# Mutating a nanobody against the phosphatase DG1060

A loop tryptophan was the most distinctive residue of this site on the probable tyrosine-protein phosphatase DG1060. All structures and changes in binding described here were computed, not measured.

Target sequence: MAHHIPPLNFGMVADDLYRSGQPNELNFPFLEKLQLKKIIFLAPDDPSQQFQNFVEDQDIELIHLGMDTHQNPWNPISEEIVISALKIILNPDNYPLHIMCNLGRHRTGTVVGCLRKLQRWNLTSIFEEYRRFAGSKVKLLNEQFIELFDTDLVTYNNAPQWLYLS

Starting nanobody: QVQLVESGGGLVQAGGSLRLSCAASGFTFKLYITHWYRQAPGKEREWVAAILSSSDETHYADSVKGRFTISRDNAKNTVYLQMNSLKPEDTAVYYCNVATFARGAKLYDYWGQGTQVTVSS

Folding the sequences together gives this model.
Amino acid sequence: MAHHIPPLNFGMVADDLYRSGQPNELNFPFLEKLQLKKIIFLAPDDPSQQFQNFVEDQDIELIHLGMDTHQNPWNPISEEIVISALKIILNPDNYPLHIMCNLGRHRTGTVVGCLRKLQRWNLTSIFEEYRRFAGSKVKLLNEQFIELFDTDLVTYNNAPQWLYLS
Amino acid sequence: QVQLVESGGGLVQAGGSLRLSCAASGFTFKLYITHWYRQAPGKEREWVAAILSSSDETHYADSVKGRFTISRDNAKNTVYLQMNSLKPEDTAVYYCNVATFARGAKLYDYWGQGTQVTVSS
């Protein structure tokens, strides 16, 4: 019997766009049902061997953007990584798509917060979503990053339909 | 321009204590994180502790938890690292670092010159 247990901190960002922490073996049947094409992996360490095997078996492209970014655990992820992630998110050919880091909190939440800024959410709503996933009193610099992020740095063509729907 | 000046290093016997200071000047950032890092000879620089500017919330590396305390004196614009129960493996140059945004969302690091801590057995 397949168990459909979502990974830690799982959420739907938009149609066919998901977020979470790094899955373990108990979560793999759930992930299979999402029929993912690509995963954006934001954590500094390599994904677990079990997760790498799963991704290969499912023919999912894993895009590791956070590699070797250990040295400042309390600083936000870089503007370059956020721009790279958003360019992937804003291309419908990459869907269904899943964004994750180790716990699905700060790195994932920063990327999603900047996406909401592109969607023209007000900052109050952006920070409410960020805090709901992050529990984020120690990460005020991530919220400042989102506030200061210049969405004009991100270029895209033929954005996903959900970007324009209310 | 931003200046960070560390002081308080020196030679101390194992089990002893030292208090490091990082005096900051030349910036008006409202939100930033002050870090302490250390670098022993032949090793990579490692993170030790952090304190947030606005909430005084503190965080520590596992290797120093329970022995080191980071604190802030807003009147002096100075961050302290109280180091107790010192061990020879704490011997290193200790660096103060401030991480903040100078313009847009690009993060900038500012570093002090470092202060030497030597713990003898």
């Amino acid at each position: 019997m397949a168990h459909h247990i979502p990974p830690l901190n799982f959420g739907m960002v938009a149609d066919d766009l998901y977020r979470s922490g790094q899955p373990n073996e108990l979560n793999f049947p759930f992930l299979e049902k999402l029929q993912l094409k690509k995963i954006i992996f934001l954590a500094p360490d390599d994904p677990s061997q079990q997760f790498q095997n799963f991704v290969e078996d499912q023919d999912i492209e894993l895009i590791h953007l956070g590699m070797d970014t250990h040295q400042n655990p309390w600083n936000p992820i870089s503007e370059e990584i956020v721009i790279s992630a958003l360019k992937i998110i804003l291309n419908p050919d990459n869907y269904p798509l899943h964004i994750m880091c180790n716990l699905g909190r700060h790195r994932t939440g920063t990327v999603v917060g900047c996406l909401r800024k592109l969607q023209r959410w007000n900052l109050t709503s952006i920070f409410e979503e960020y805090r709901r996933f992050a529990g984020s009193k120690v990460k005020l610099l991530n919220e400042q990053f989102i506030e200061l992020f210049d969405t004009d740095l991100v270029t895209y063509n033929n954005a996903p339909q959900w970007l324009y729907l209310s | 321009q931003v200046q960070l000046v560390e002081s308080g290093g020196g030679l101390v016997q194992a089990g002893g204590s030292l208090r490091l200071s990082c005096a900051a000047s030349g910036f008006t950032f409202k939100l930033y994180i002050t870090h302490w890092y250390r670098q022993a000879p032949g090793k990579e620089r490692e993170w030790v502790a952090a304190i947030l500017s606005s909430s005084d919330e503190t965080h520590y590396a596992d290797s120093v938890k329970g022995r080191f305390t980071i604190s802030r004196d807003n009147a002096k614009n100075t961050v302290y690292l109280q180091m107790n129960s010192l061990k020879p493996e704490d011997t290193a140059v200790y660096y103060c670092n401030v991480a903040t945004f100078a313009r847009g969302a690009k993060l900038y690091d500012y570093w002090g010159q470092g202060t030497q801590v030597t713990v003898s057995s």

Numbering runs sequentially along each chain, not by an antibody scheme. At the start, that tryptophan, target Trp74, lay against binder Ile33, Trp47 and His59, while binder His35 and Tyr37 hydrogen-bonded to target Asn75 and Asn72, respectively. Binder Leu31, Phe101 and Ala105 covered a largely helical stretch from target Leu140 to Phe149. Each candidate was compared with its parent, the best design up to that point.

## 1. Leu31Val and Ala102Gly

As a result of Leu31Val and Ala102Gly, predicted affinity increased. In CDR1, valine kept leucine's contacts with target Leu140, Leu141 and Gln144. In CDR3, Gly102 only grazed target Leu148, but binder Gly104 and Ala105 gained backbone hydrogen bonds to that residue, and binder Thr100 hydrogen-bonded to target Gln144. Glycine may have let the loop settle closer, though neither mutation was tested alone. Both were carried forward.

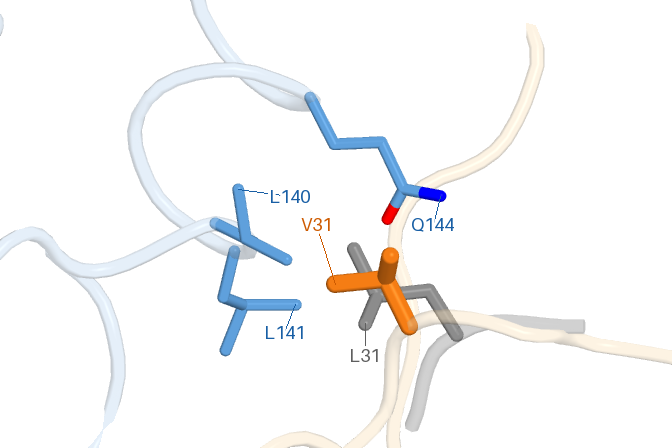
Leu31Val beside target Leu140, Leu141 and Gln144, with the old side chain gray, the new one orange and target residues blue. Dashes in these pictures mark polar contacts in a single prediction; only those that persist from model to model count as bonds in the text.

## 2. His59Ser and Leu107Ile

With His59Ser and Leu107Ile, the binder's modelled hold loosened. Ser59 in CDR2 still met target Trp74, and Ile107 in CDR3 still met target Pro76. Despite gains elsewhere, binder Thr100 and Gly104 lost their hydrogen bonds to the target, which may explain the decline.

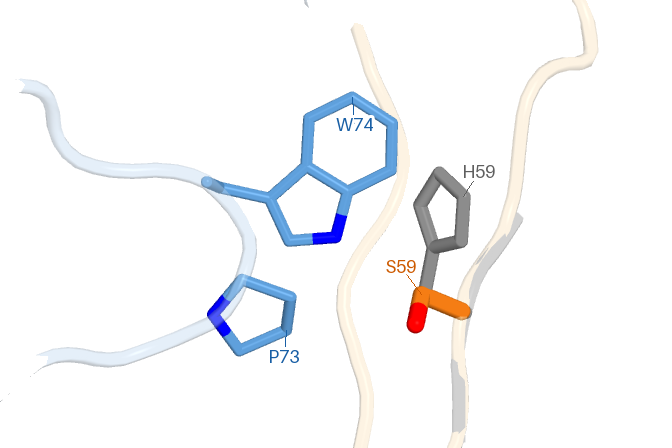
His59Ser near target Pro73 and Trp74, with the old binder superimposed on the new pose.

## 3. Phe101Leu

Phe101Leu was predicted to enhance affinity. This CDR3 leucine retained phenylalanine's packing against target Pro76, Leu141, Gln144 and Phe145, and binder Leu107 regained contact with target Asn75. Hydrogen bonds from binder positions 100 and 101 to target Gln144 disappeared, so the benefit probably came from a better fit in this mostly hydrophobic patch. The candidate became the parent.

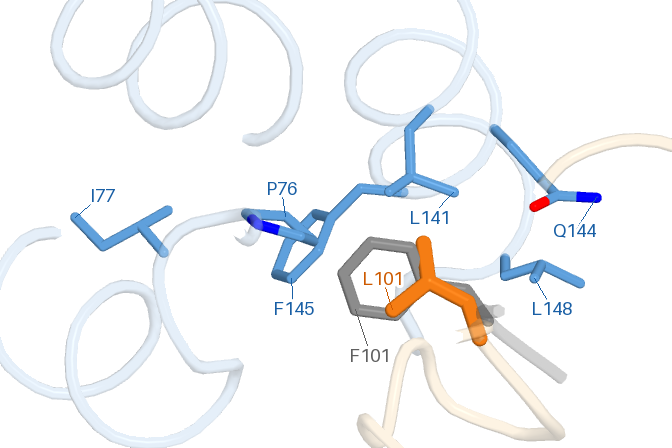
Phe101Leu among target Pro76, Ile77, Leu141, Gln144, Phe145 and Leu148.

## 4. Glu57Trp and Gly104Tyr

Between the parent and the candidate carrying Glu57Trp and Gly104Tyr, the parent was by far the better predicted binder. CDR2 position 57 exchanged a salt bridge with target Lys139 for contact with target Trp74. In CDR3, Tyr104 pressed against target Asp150, which glycine had only brushed. Losing the charge pair, or crowding a flexible loop, could have been responsible.

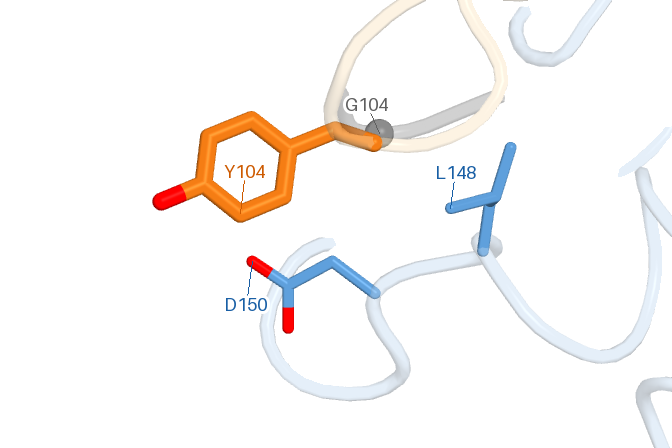
Gly104Tyr near target Leu148 and Asp150.

## 5. Tyr32Met and Ser54Tyr

The candidate with Tyr32Met and Ser54Tyr was expected to bind less avidly than the parent. Met32 in CDR1 rested on target Leu141, which tyrosine had scarcely reached. In CDR2, however, Tyr54 lost serine's contact with target Leu140, perhaps because the ring did not fit there.

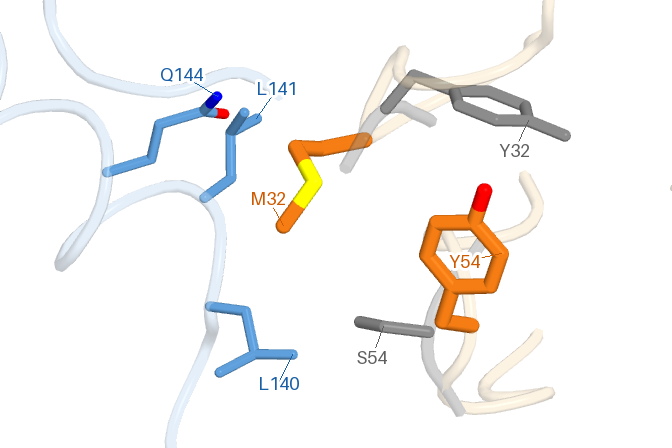
Tyr32Met and Ser54Tyr with target Leu140, Leu141 and Gln144.

## 6. Tyr32Val and Gly102Gln

Following Tyr32Val and Gly102Gln, computed affinity decreased. Binder Val32 made fuller contact with target Leu141 than tyrosine had, but binder Val31 and Leu101 lost theirs, and Val31 also left target Leu140. Binder Gln102, like glycine, only skimmed target Leu148. The new packing apparently did not make up for the losses.

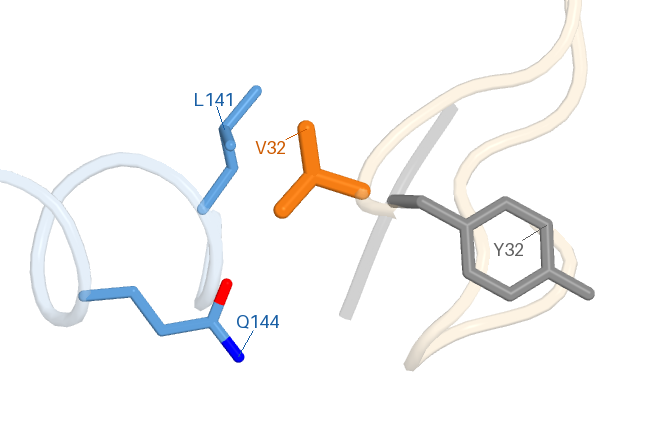
Tyr32Val beside target Leu141 and Gln144.

## 7. Ala99His and Leu101Ile

Ala99His and Leu101Ile, both in CDR3, left the modelled hold much looser. Histidine, like alanine, hardly touched target Asn75. Isoleucine kept target Pro76, Leu141 and Phe145 but lost Gln144. Branching nearer the backbone may suit this patch poorly, although histidine's bulk could also have mattered.

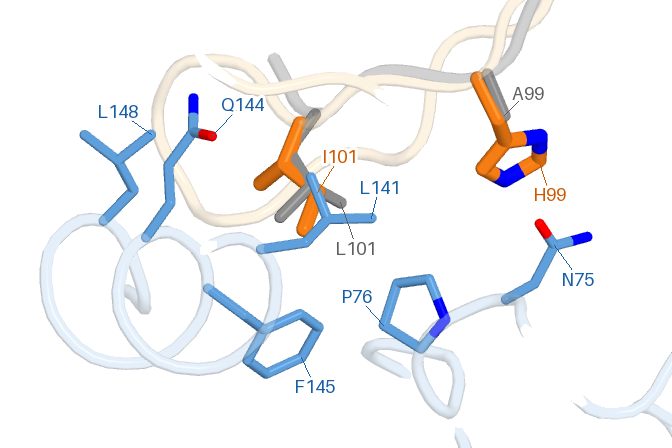
Leu101Ile and Ala99His with target Asn75, Pro76, Leu141, Gln144, Phe145 and Leu148.

## 8. His59Trp and Leu101Val

His59Trp with Leu101Val was predicted to reduce affinity sharply. Binder Trp59 stayed against target Trp74. Binder Val101, branched like isoleucine, also stopped packing against target Gln144, though its backbone hydrogen-bonded there. The salt bridge from binder Glu57 to target Lys139 vanished too, offering another possible cause.

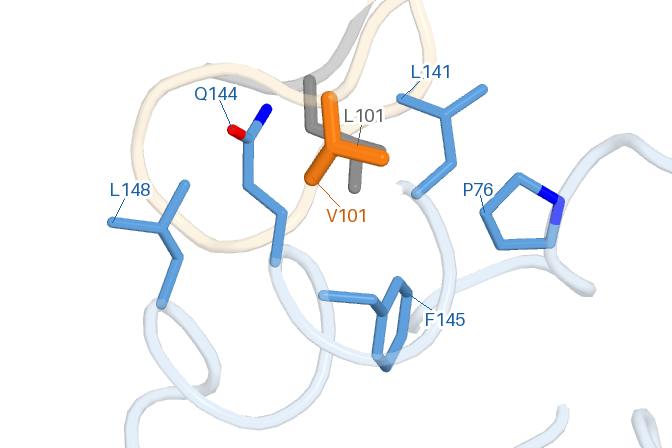
Leu101Val among target Pro76, Leu141, Gln144, Phe145 and Leu148.

## 9. Gly104Asp and Leu107Met

Set against the Gly104Asp and Leu107Met candidate, the parent was much the stronger predicted binder. Methionine preserved leucine's contacts with target Asn75 and Pro76, but binder Ala105 came away from target Phe149. Binder Gly104 had skirted target Glu79, Leu148, Phe149 and Asp150, whereas aspartate brushed only Glu79. A negative charge near those acidic residues may have been unfavorable.

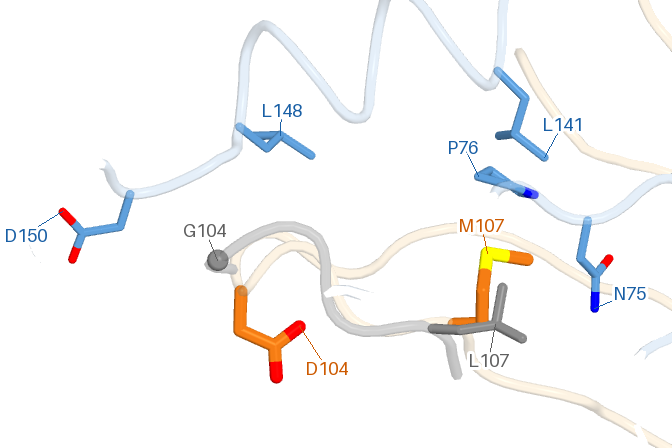
Leu107Met and Gly104Asp with target Asn75, Pro76, Leu141, Leu148 and Asp150.

## 10. Tyr32His and His35Lys

The candidate with Tyr32His and His35Lys, both in CDR1, was expected to bind far less avidly than the parent. Position 32 remained at the fringe of target Leu141. Lysine lost the hydrogen bonds that binder His35 had made to target Asn72 and Asn75. A flexible amine probably could not reproduce the ring's bonding geometry, though that mutation was not isolated.

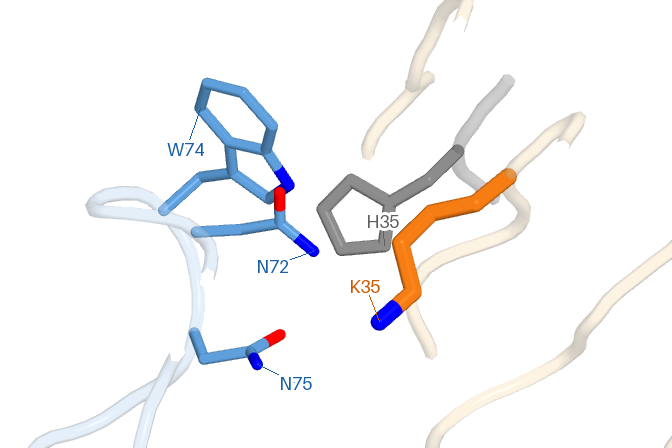
His35Lys near target Asn72, Trp74 and Asn75.

## 11. Val31Thr and Ile33Leu

After Val31Thr and Ile33Leu in CDR1, predicted affinity held about level. The more polar threonine kept target Leu141 but lost Leu140, while leucine met target Leu141 as isoleucine had. The parent was retained.

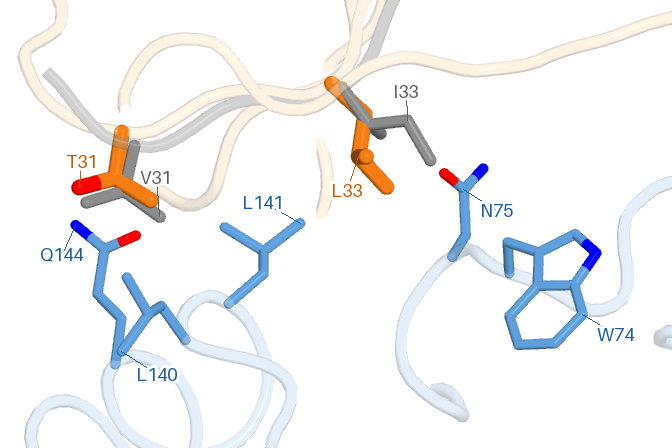
Ile33Leu and Val31Thr with target Trp74, Asn75, Leu140, Leu141 and Gln144.

## 12. Ile33Leu and Thr58Ile

With Ile33Leu and Thr58Ile, the modelled hold tightened. Binder position 33 stayed on target Leu141, and CDR2 position 58 had no lasting target contact before or after. Framework Tyr37 added packing against target Asn72, but the mutated residues' own contacts did not explain the gain. Both mutations were carried forward.

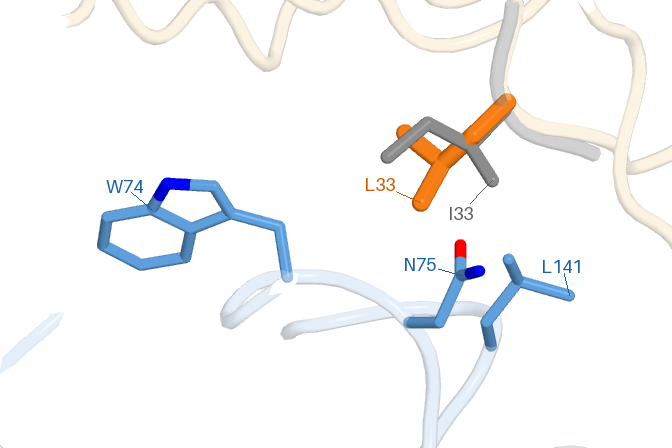
Ile33Leu beside target Trp74, Asn75 and Leu141.

## 13. Asp56Gly and Ile58Thr

Asp56Gly with the reversion Ile58Thr was predicted to reduce affinity. Neither CDR2 position steadily touched the target in either design, but the intervening Glu57 lost its packing against target Lys139. The effect may have been indirect, through the shape of the loop.

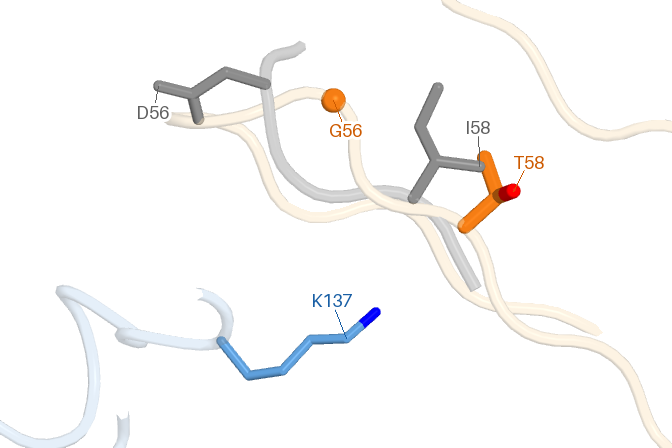
Asp56Gly and Ile58Thr with target Lys137.

## 14. Lys106Arg and Asp109Glu

Of the parent and the candidate with Lys106Arg and Asp109Glu, neither was clearly the better predicted binder. In CDR3, lysine's salt bridge to target Glu79 gave way to a glancing arginine contact, and Glu109 just reached target Asn75, where aspartate had made no steady contact. Neither mutation was kept.

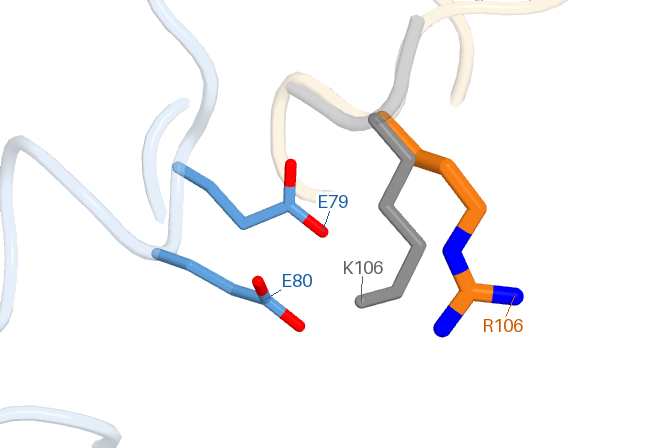
Lys106Arg near target Glu79 and Glu80.

## 15. Leu52Ile and Lys106Arg

The candidate with Leu52Ile and Lys106Arg was expected to bind about as well as the parent, which stayed in place. Here arginine preserved the salt bridge to target Glu79. CDR2 position 52 lost its contact with target Leu140, suggesting that this contact contributed little.

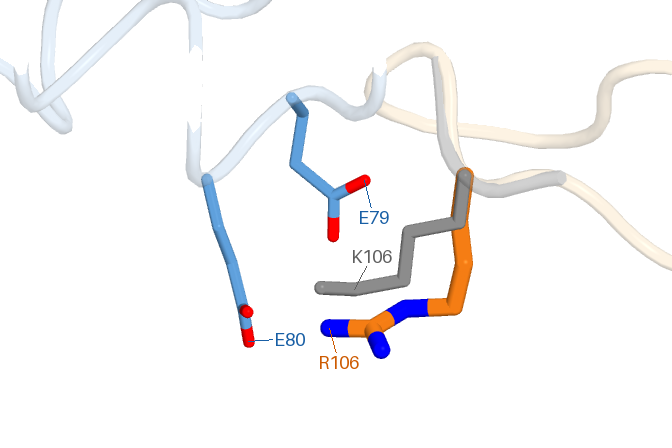
Lys106Arg beside target Glu79 and Glu80.

## 16. His59Glu and Gly102Pro

As a result of His59Glu and Gly102Pro, computed affinity fell. Binder Glu59 kept target Trp74 and formed salt bridges with target Lys137 and Lys139, while binder Glu57 lost its own. Proline gave up glycine's faint contact with target Leu148, and binder Leu101 gained that residue but left target Pro76. A stiffer CDR3 may have outweighed the new charge pairs, but the effects were not separated.

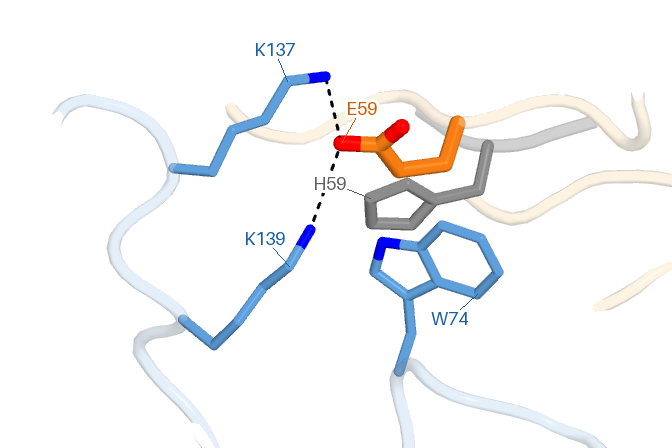
His59Glu with target Trp74, Lys137 and Lys139.

## 17. Lys106Arg

Lys106Arg alone left the modelled hold essentially unchanged and was not adopted. Arginine formed salt bridges with target Glu80 as well as Glu79, while binder Tyr37 lost its packing against target Asn72. This outcome suggested that Asp109Glu and Leu52Ile had also been roughly neutral.

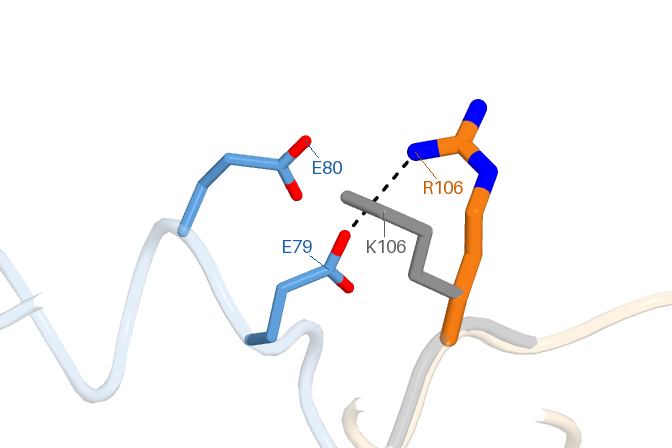
Lys106Arg with target Glu79 and Glu80.

## The best design and what the target wants

Candidate 12 was the best overall, carrying Leu31Val, Ile33Leu, Thr58Ile, Phe101Leu and Ala102Gly. It was predicted to bind far better than the starting nanobody, with a confidently modelled interface.

Final sequence: QVQLVESGGGLVQAGGSLRLSCAASGFTFKVYLTHWYRQAPGKEREWVAAILSSSDEIHYADSVKGRFTISRDNAKNTVYLQMNSLKPEDTAVYYCNVATLGRGAKLYDYWGQGTQVTVSS

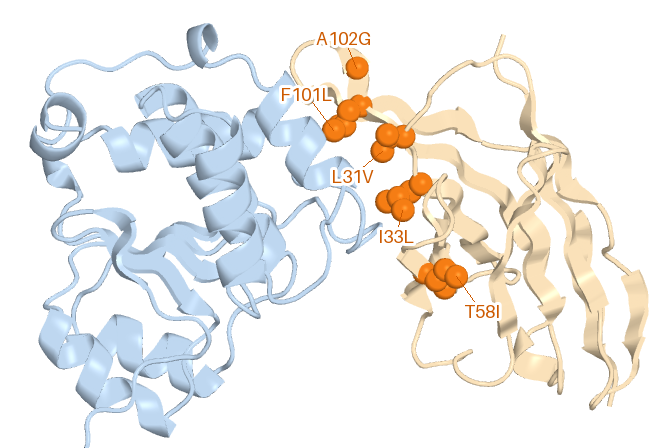
The whole final complex, with the target pale blue, the binder pale orange and side chains that differ from the start as orange spheres.

The predictions favored compact hydrophobic side chains against the target's helical face: binder Val31 and Leu33 on target Leu141, binder Ala105 on target Phe145, Leu148 and Phe149, and binder Leu101 between target Pro76 and the helix. Only Phe101Leu was shown to help on its own.

Along the target's tryptophan loop, favored designs kept binder Trp47 and His59 as rings against target Trp74, with binder His35 and Tyr37 hydrogen-bonding to the flanking asparagines. They also paired acidic binder Glu57 with target Lys139, and a basic residue at binder position 106 with target Glu79, where lysine and arginine served about equally. Binder Gly102, Gly104 and Ile58 may have helped through loop shape.

The predictions disfavored candidates with isoleucine or valine at binder position 101, lysine at 35, tyrosine at 54, or replacements for Tyr32, Glu57, His59, Gly102 or Gly104. Those mutations all came in pairs, so their individual costs remained uncertain. An added contact or salt bridge did not by itself bring tighter predicted binding.